Target: polymer-forming cytoskeletal protein

Target sequence: MAIFNKGGISPTSSSSSETTVISSGARIEGKFYFASMLHVDGELSGIIHSESIVVIGKNGNLKGELQADKIVVNGCFEGQLEANSLEILAGGVVNGDISTQKISIENGGRFNGTSKIKEDTIKLIENNNEE

Starting binder sequence: SPYPLEIAIRPISEEWLEVDIVYRDENGRELLVIEAKVGKKNPEVSMAHLMQIVRNFIKELRRRQ

The predicted pose of the binder on its target:
Amino acid sequence: MAIFNKGGISPTSSSSSETTVISSGARIEGKFYFASMLHVDGELSGIIHSESIVVIGKNGNLKGELQADKIVVNGCFEGQLEANSLEILAGGVVNGDISTQKISIENGGRFNGTSKIKEDTIKLIENNNEE
Amino acid sequence: SPYPLEIAIRPISEEWLEVDIVYRDENGRELLVIEAKVGKKNPEVSMAHLMQIVRNFIKELRRRQ
């Protein structure tokens, strides 16, 4: 069983971590934690937690549970995702359940499934300022 | 410890290899335990990326000490 960050500690502002690239031809399943940017052009599945940006490239295929700060989909995602921001580029496909604060879908991007608004920051105060 | 990173690889099906990775500190305490699967087709590519992921985990653990 993969072990993630034990304390749920927020990402640091240090830039010591490099981008992780999973190239075409790779096929990996597991539970993974990424402190920095993850770019997927191969097959990655399982439970994926990132403190930063996850990009699913044009040939990338990510399946399972994905949590990140920002997710950009130019390939295919299937499963459950949670992010502050989700962007589906032209040709990108998201199948499943999403929970985000913001979503952007370019012309030619596709989303198929259910969507919820992630409530961490914006929704809590909206009624206080009406009057 | 002379072996801080241990890797065990075994076939689990016609499609998958299981890769167990254990990273220990100087006192032998397990700091990171990873159980992953990599596809048997072109396993070198998958293993290279898995090892990069592991190195990044270890780097992050050392930075947070």
């Amino acid at each position: 069983m993969a072990i993630f960050n034990k304390g749920g500690i927020s990402p640091t502002s240090s830039s010591s971590s490099e981008t992780t690239v999973i190239s075409s031809g790779a096929r990996i399943e597991g539970k993974f934690y990424f402190a920095s940017m993850l770019h997927v052009d191969g097959e990655l599945s399982g439970i994926i937690h990132s403190e930063s940006i996850v990009v699913i490239g044009k040939n990338g295929n990510l399946k399972g549970e994905l949590q990140a700060d920002k997710i950009v989909v130019n390939g295919c995602f299937e499963g459950q995702l949670e992010a502050n921001s989700l962007e589906i580029l032209a040709g990108g496909v998201v199948n499943g359940d999403i929970s985000t604060q913001k979503i952007s879908i370019e012309n030619g991007g596709r989303f198929n499934g259910t969507s919820k608004i992630k409530e961490d920051t914006i929704k809590l105060i909206e009624n206080n300022n009406e009057e | 410890s002379p072996y801080p990173l241990e890797i065990a690889i075994r076939p689990i099906s016609e499609e998958w290899l299981e890769v167990d990775i254990v990273y220990r500190d100087e006192n032998g305490r397990e700091l990171l335990v990873i159980e992953a699967k990599v596809g048997k087709k072109n396993p070198e590519v998958s293993m290279a990326h898995l090892m990069q992921i592991v190195r990044n985990f270890i780097k992050e653990l050392r930075r947070r000490q």

Every structure and every verdict on binding below came from computational prediction, not from measurement.

The starting binder served as the first template, and the first design introduced p.Ile34Lys into its third strand, where Ile34 only grazed the target's Ala2. Modelled in complex with the target, this variant appeared to be a weaker binder. It could not be placed reliably, so the contacts of the lysine were unknown. Isoleucine is hydrophobic and well suited to strands, and a flexible, charged replacement may have unsettled the binder's own packing. The mutation was dropped.

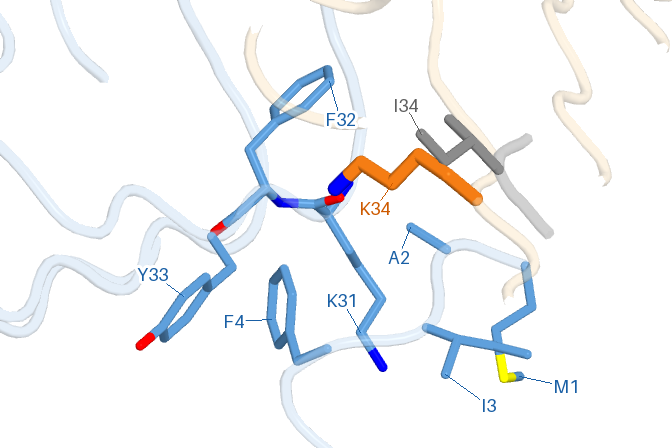
Close-up of p.Ile34Lys laid onto the template's pose, with the old side chain in gray, the new one in orange and target residues, including Met1 to Phe4 and Phe32, in blue. These views use one predicted model apiece and draw its polar contacts as dashes; the description keeps to bonds found in a majority of the models.

In the same strand, p.Val38Met replaced a valine that lay in light contact with the target's Arg27 and Ile28. The change was predicted to destabilize binding. No dependable model of the complex emerged. One possibility was that the short, branched valine supported the strand in a way that the longer methionine could not. The template kept Val38.

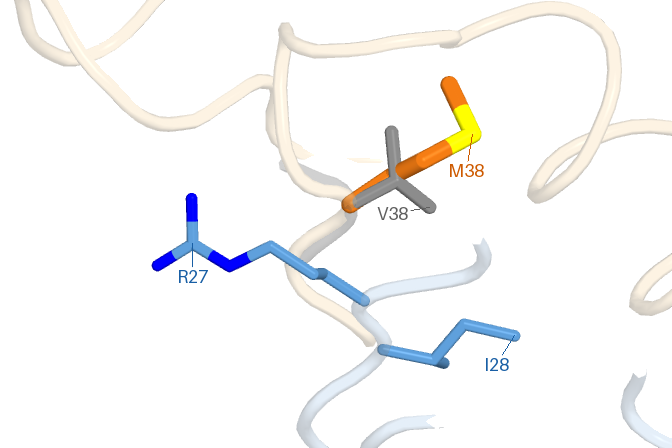
The site of p.Val38Met, shown with target Arg27 and Ile28.

The mutation p.Ser46Gly fell in the binder's helix, where Ser46 hydrogen-bonded to the backbone of target Arg27 and rested against target Ile28. With glycine there, the binder's predicted hold on the target loosened. The pose was too uncertain to interpret, but glycine leaves no side chain for packing and tends to destabilize helices, and either effect could have contributed. The template was unchanged.

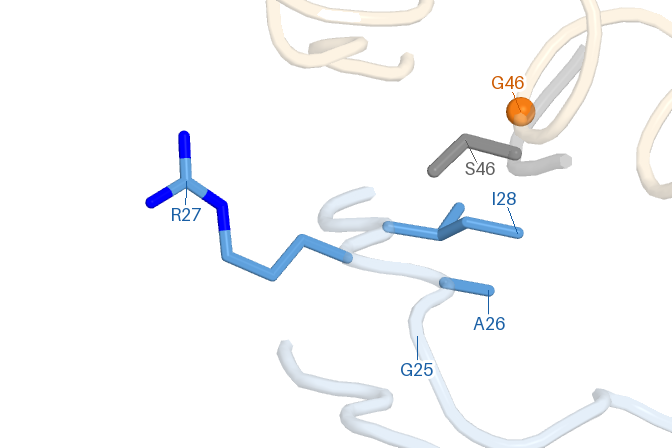
The site of p.Ser46Gly, shown with target Gly25 to Ile28.

Back in the third strand, p.Lys37Tyr altered a residue that both lay against the target's Glu29 and shared a backbone-to-backbone hydrogen bond with it. When tyrosine was introduced, the forecast for binding was impairment. The model offered no trustworthy placement for the variant. Since tyrosine can make the same backbone bond, the trouble more likely came from fitting a bulky, rigid ring beside the paired strands. Lys37 stayed in the template.

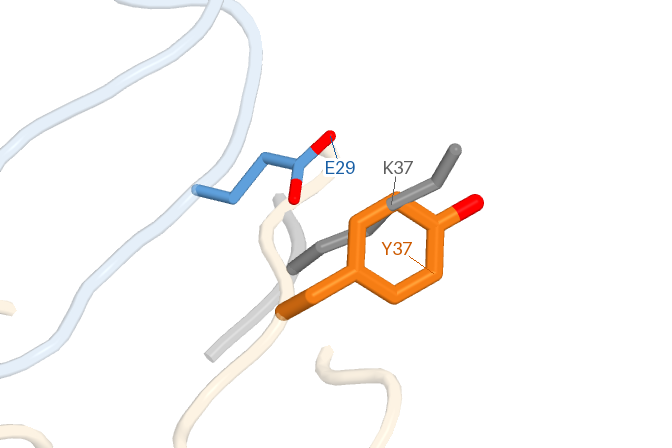
Close-up of p.Lys37Tyr beside target Glu29.

In the binder's second strand, p.Trp16Ser exchanged a tryptophan that leaned on the target's Arg27 and Glu29. The computed call was worse binding, and the variant had no well-defined position on the target. A broad indole ring can cover the aliphatic stems of long charged side chains, and serine was probably too small to do that job. The design was set aside.

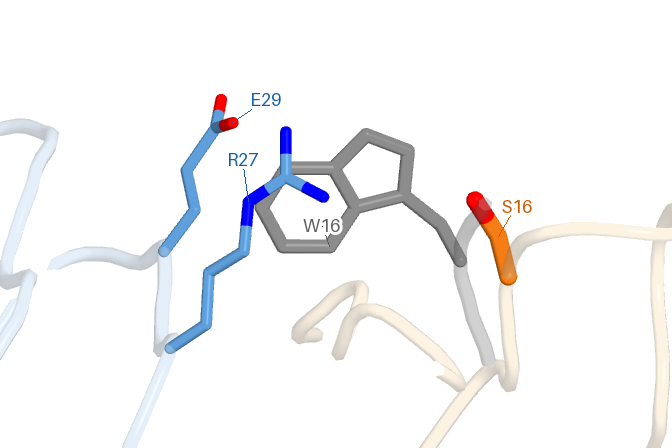
The p.Trp16Ser variant superimposed on the template's pose, with target Arg27 and Glu29.

Near the end of the binder's helix, p.Arg64Ile replaced an arginine that made only glancing contact with the target's Asn5, Ile9, Ser10 and Thr12. Compared with the template, the design was predicted to bind worse. It yielded no reliable complex, and the faint contacts of the arginine did little to explain the result. The template retained Arg64.

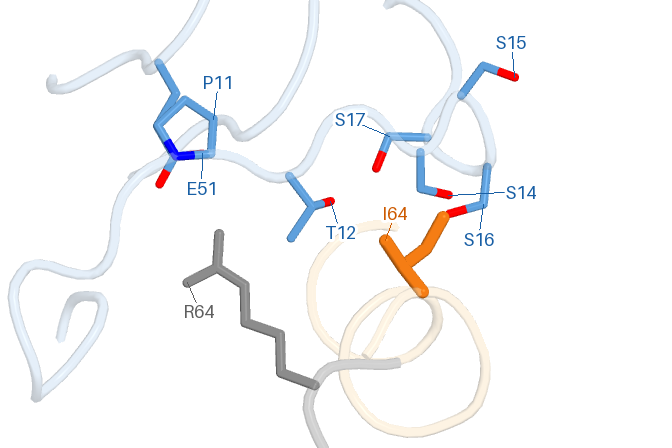
The p.Arg64Ile variant laid onto the template's pose, with target residues including Pro11, Thr12 and Ser14 to Ser17.

The mutation p.Glu15Met lay in a binder loop, where Glu15 formed a salt bridge with the target's Arg27. In the modelled complex, the variant seemed a weaker binder. Its placement was doubtful, so no new contacts could be assigned. Methionine has no charge with which to pair with arginine, making the loss of the salt bridge a plausible cause. The mutation was not kept.

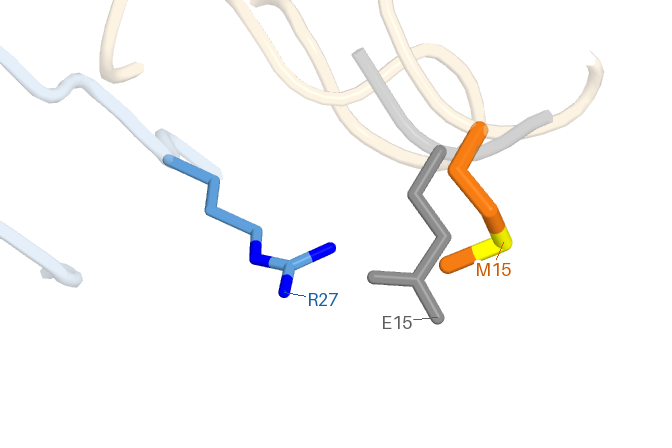
The p.Glu15Met variant overlaid on the template's pose, with target Arg27.

Another design, p.Val38Gln, put a polar side chain in place of the third-strand valine that brushed target Arg27 and Ile28. The prediction classed it as destabilizing for binding, and no credible pose was obtained. Glutamine and methionine differ in polarity, but both are longer than valine and lack its branch next to the backbone. Their shared outcome suggested that compact shape or strand preference mattered here. The starting binder remained the template.

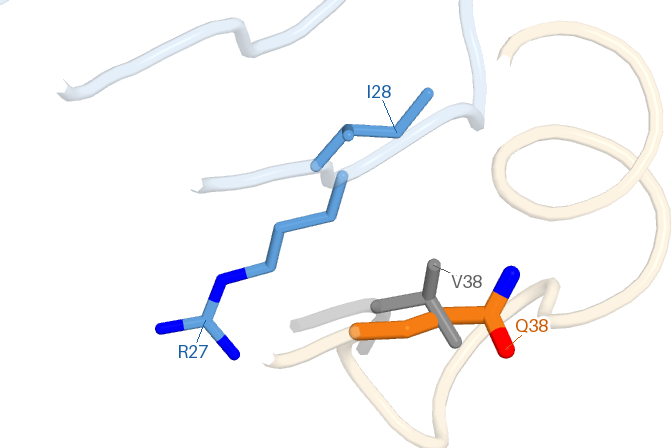
The p.Val38Gln variant laid onto the template's pose, with target Arg27 and Ile28.

In the binder's helix, p.Phe57Arg replaced a phenylalanine that had no consistent contact with the target. With this mutation, the predicted hold on the target tightened greatly. The new Arg57 lay against target Tyr33, the binder shifted its pose, and binder Ser46 ceased to rest on target Ile28. Arginine has a long reach and a flat, positively charged tip that suits aromatic rings, so it may have supplied an anchor that phenylalanine did not. The altered pose could also have contributed. This design became the template.

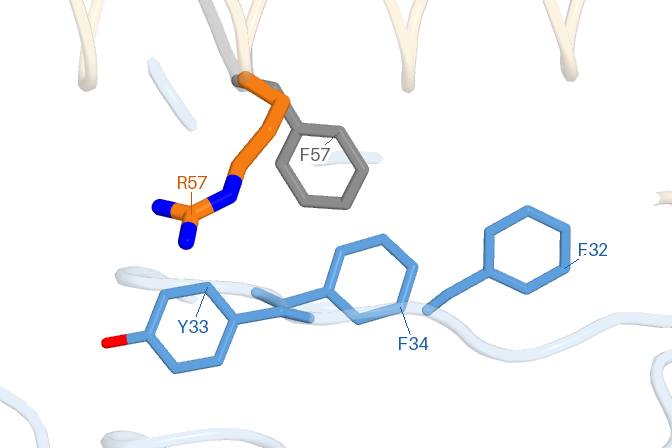
Close-up of p.Phe57Arg with target Phe32, Tyr33 and Phe34.

On the Arg57 template, p.Ser46Gly was tried again, at a helix serine that still hydrogen-bonded to the backbone of target Arg27. Once glycine was introduced, the predicted verdict was severe impairment. Gly46 only skimmed target Ala26, Arg27 and Ile28. Binder Val45 gained contact with target Gly25, but binder Asn42 lost its hydrogen bond to the backbone of that residue. Glycine had now fared poorly on two templates, plausibly because removing the whole side chain left a gap and made the helix more flexible where it met the target. The template kept Ser46.

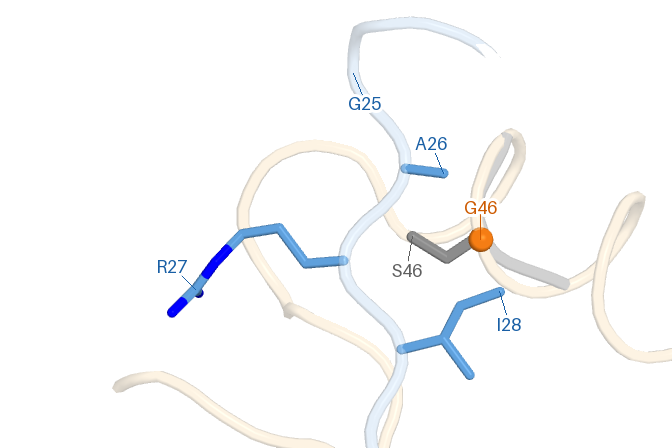
Close-up of p.Ser46Gly with target Gly25, Ala26, Arg27 and Ile28.

The mutation p.Arg57Pro changed the helix arginine that lay against target Tyr33. The computed call was far worse binding, and the variant could not be positioned with any certainty. Proline lacks the reach of arginine, and it also has no backbone amide hydrogen to donate within a helix. It therefore probably cost both the contact with the tyrosine and the regular shape of that helical turn. Arg57 stayed in the template.

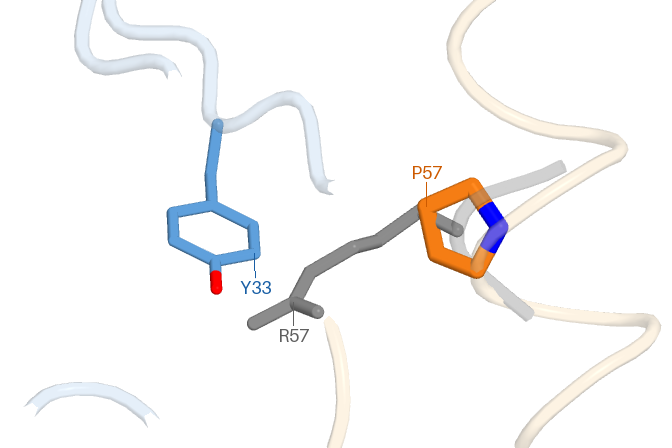
The p.Arg57Pro variant superimposed on the template's pose, with target Tyr33.

Earlier in the helix, p.His49Ser replaced a histidine that hydrogen-bonded to the backbone of target Val21 and Ser23, bonded also to the side chain of that serine, and pressed against target Ile22 and Ser23. Compared with the template, the design was predicted to bind far better. Ser49 kept the contact with target Ile22 and the bond to the backbone of target Ser23. New packing appeared along the helix, with binder Val45 meeting target Gly25, binder Ser46 meeting target Ala26, and binder Gln52 meeting target Thr20. The smaller residue likely let the helix settle closer, so that gains among its neighbours outweighed the bonds given up. This design, carrying both Ser49 and Arg57, became the template.

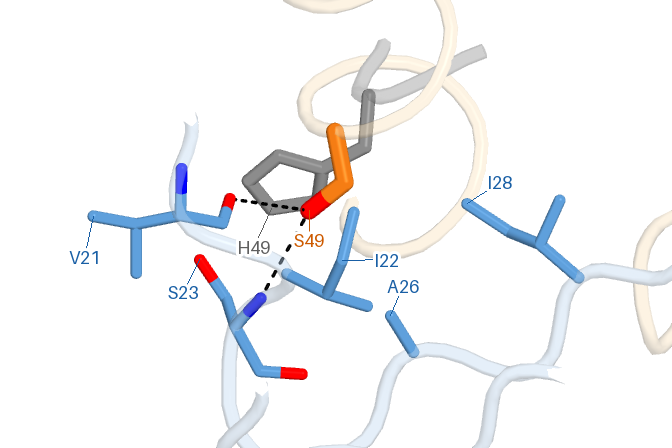
Close-up of p.His49Ser with target Val21, Ile22, Ser23, Ala26 and Ile28.

In the third strand, p.Lys37Leu replaced the lysine that rested on target Glu29 and paired with its backbone. Modelled with the target, the variant seemed about equal to the template as a binder. Leu37 preserved both interactions, and binder Ile34 gained a contact with target Phe32. A positive charge thus appeared dispensable at this position. Leucine may have fitted more easily than tyrosine, although the two were tried on different templates. The mutation was not carried forward.

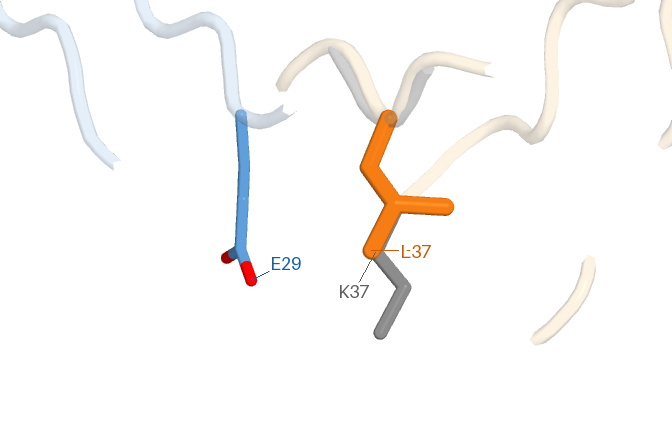
The site of p.Lys37Leu, shown with target Glu29.

The mutation p.Lys59Arg involved a helix lysine that had formed a salt bridge with target Glu18 in the starting binder but had no persistent target contact in the current template. The change was predicted to be roughly neutral for binding. Arg59 did form a salt bridge with target Glu18. An ion pair with a loop residue may have earned little once competition from water and lost flexibility were paid for. The template kept Lys59.

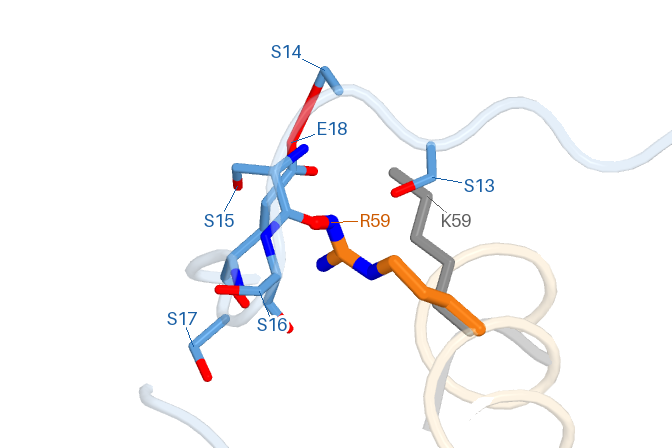
Close-up of p.Lys59Arg, with the template laid onto the variant's pose and target Ser13 to Glu18 drawn.

In the design carrying p.Ser46Ala, the helix serine being replaced sat against target Ala26 and hydrogen-bonded to the backbone of target Arg27. With alanine, the predicted hold on the target was essentially unchanged. Ala46 kept the packing but not the hydrogen bond, and binder Asn42 took over from binder Val45 in lying against target Gly25. The hydroxyl therefore seemed unnecessary, at least on this template. Taken with the glycine designs, this suggested that the position needed a small side chain to fill space and steady the helix. The template stayed as it was.

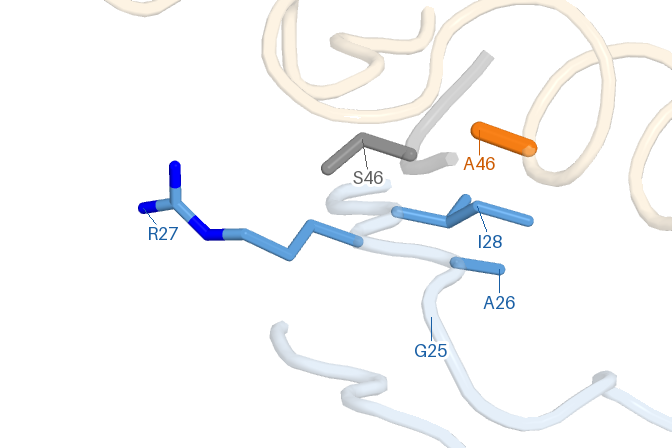
The site of p.Ser46Ala, shown with target Gly25 to Ile28.

Also in the helix, p.Gln52Asp replaced a glutamine that contacted target Thr20 and hydrogen-bonded to the backbone of target Val21. When aspartate was introduced, the forecast for binding was no appreciable change. The shorter Asp52 came only into marginal contact with those two target residues. The interactions of the glutamine were presumably a minor part of the interface, or were compensated in a way the contacts did not show. The mutation was not adopted.

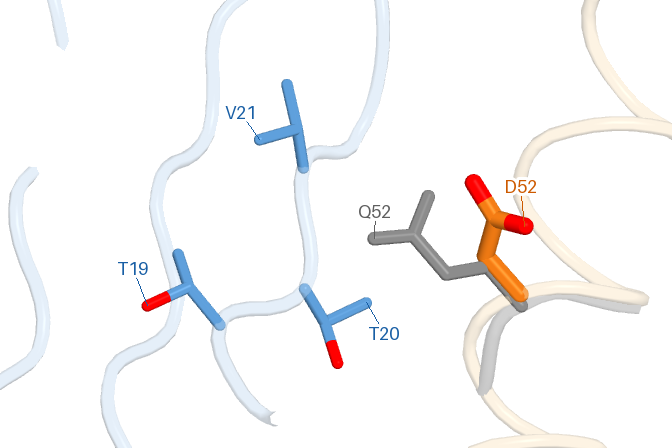
Close-up of p.Gln52Asp with target Thr19, Thr20 and Val21.

The best design overall was p.His49Ser/p.Phe57Arg, which was predicted to bind far better than the starting binder and had a confidently modelled interface.

Final binder sequence: SPYPLEIAIRPISEEWLEVDIVYRDENGRELLVIEAKVGKKNPEVSMASLMQIVRNRIKELRRRQ

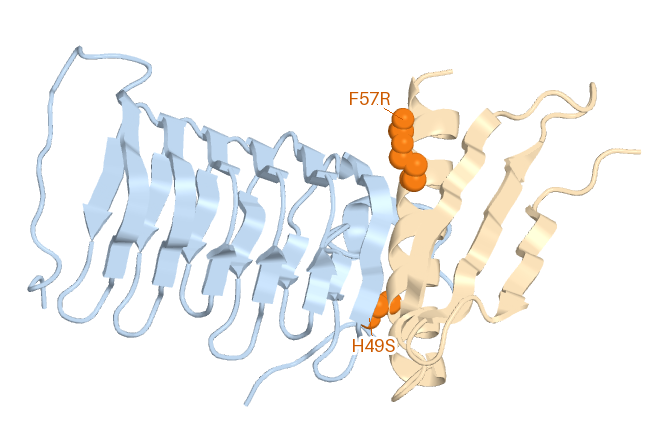
The whole final complex, with the target in pale blue, the binder in pale orange and the side chains introduced by p.His49Ser/p.Phe57Arg as orange spheres.

Taken together, the predictions favored a binder that engaged the target from Glu18 to Ala35 with both a strand and a helix. On the strand side, binder Lys37 and Gly39 paired with the backbone of target Glu29 and Arg27, respectively. They were supported by an acidic residue at binder position 15, which bridged to target Arg27, and a large aromatic at position 16, which covered both target residues. Binder Ala36, Leu50 and Ile53 formed a hydrophobic patch around target Phe32, though none was tested by mutation.

Along the binder's helix, the predictions favored small side chains close to the target's backbone, namely serine or alanine at 46 and serine at 49, together with arginine at 57 to reach target Tyr33. Leucine at binder position 37, aspartate at 52 and arginine at 59 were tolerated without predicted gain. The clearest things to avoid were glycine at 46 and proline at 57. On the starting binder, the predictions also disfavored lysine at 34, tyrosine at 37, longer side chains at 38 and isoleucine at 64, as well as giving up the charge of Glu15 or the ring of Trp16.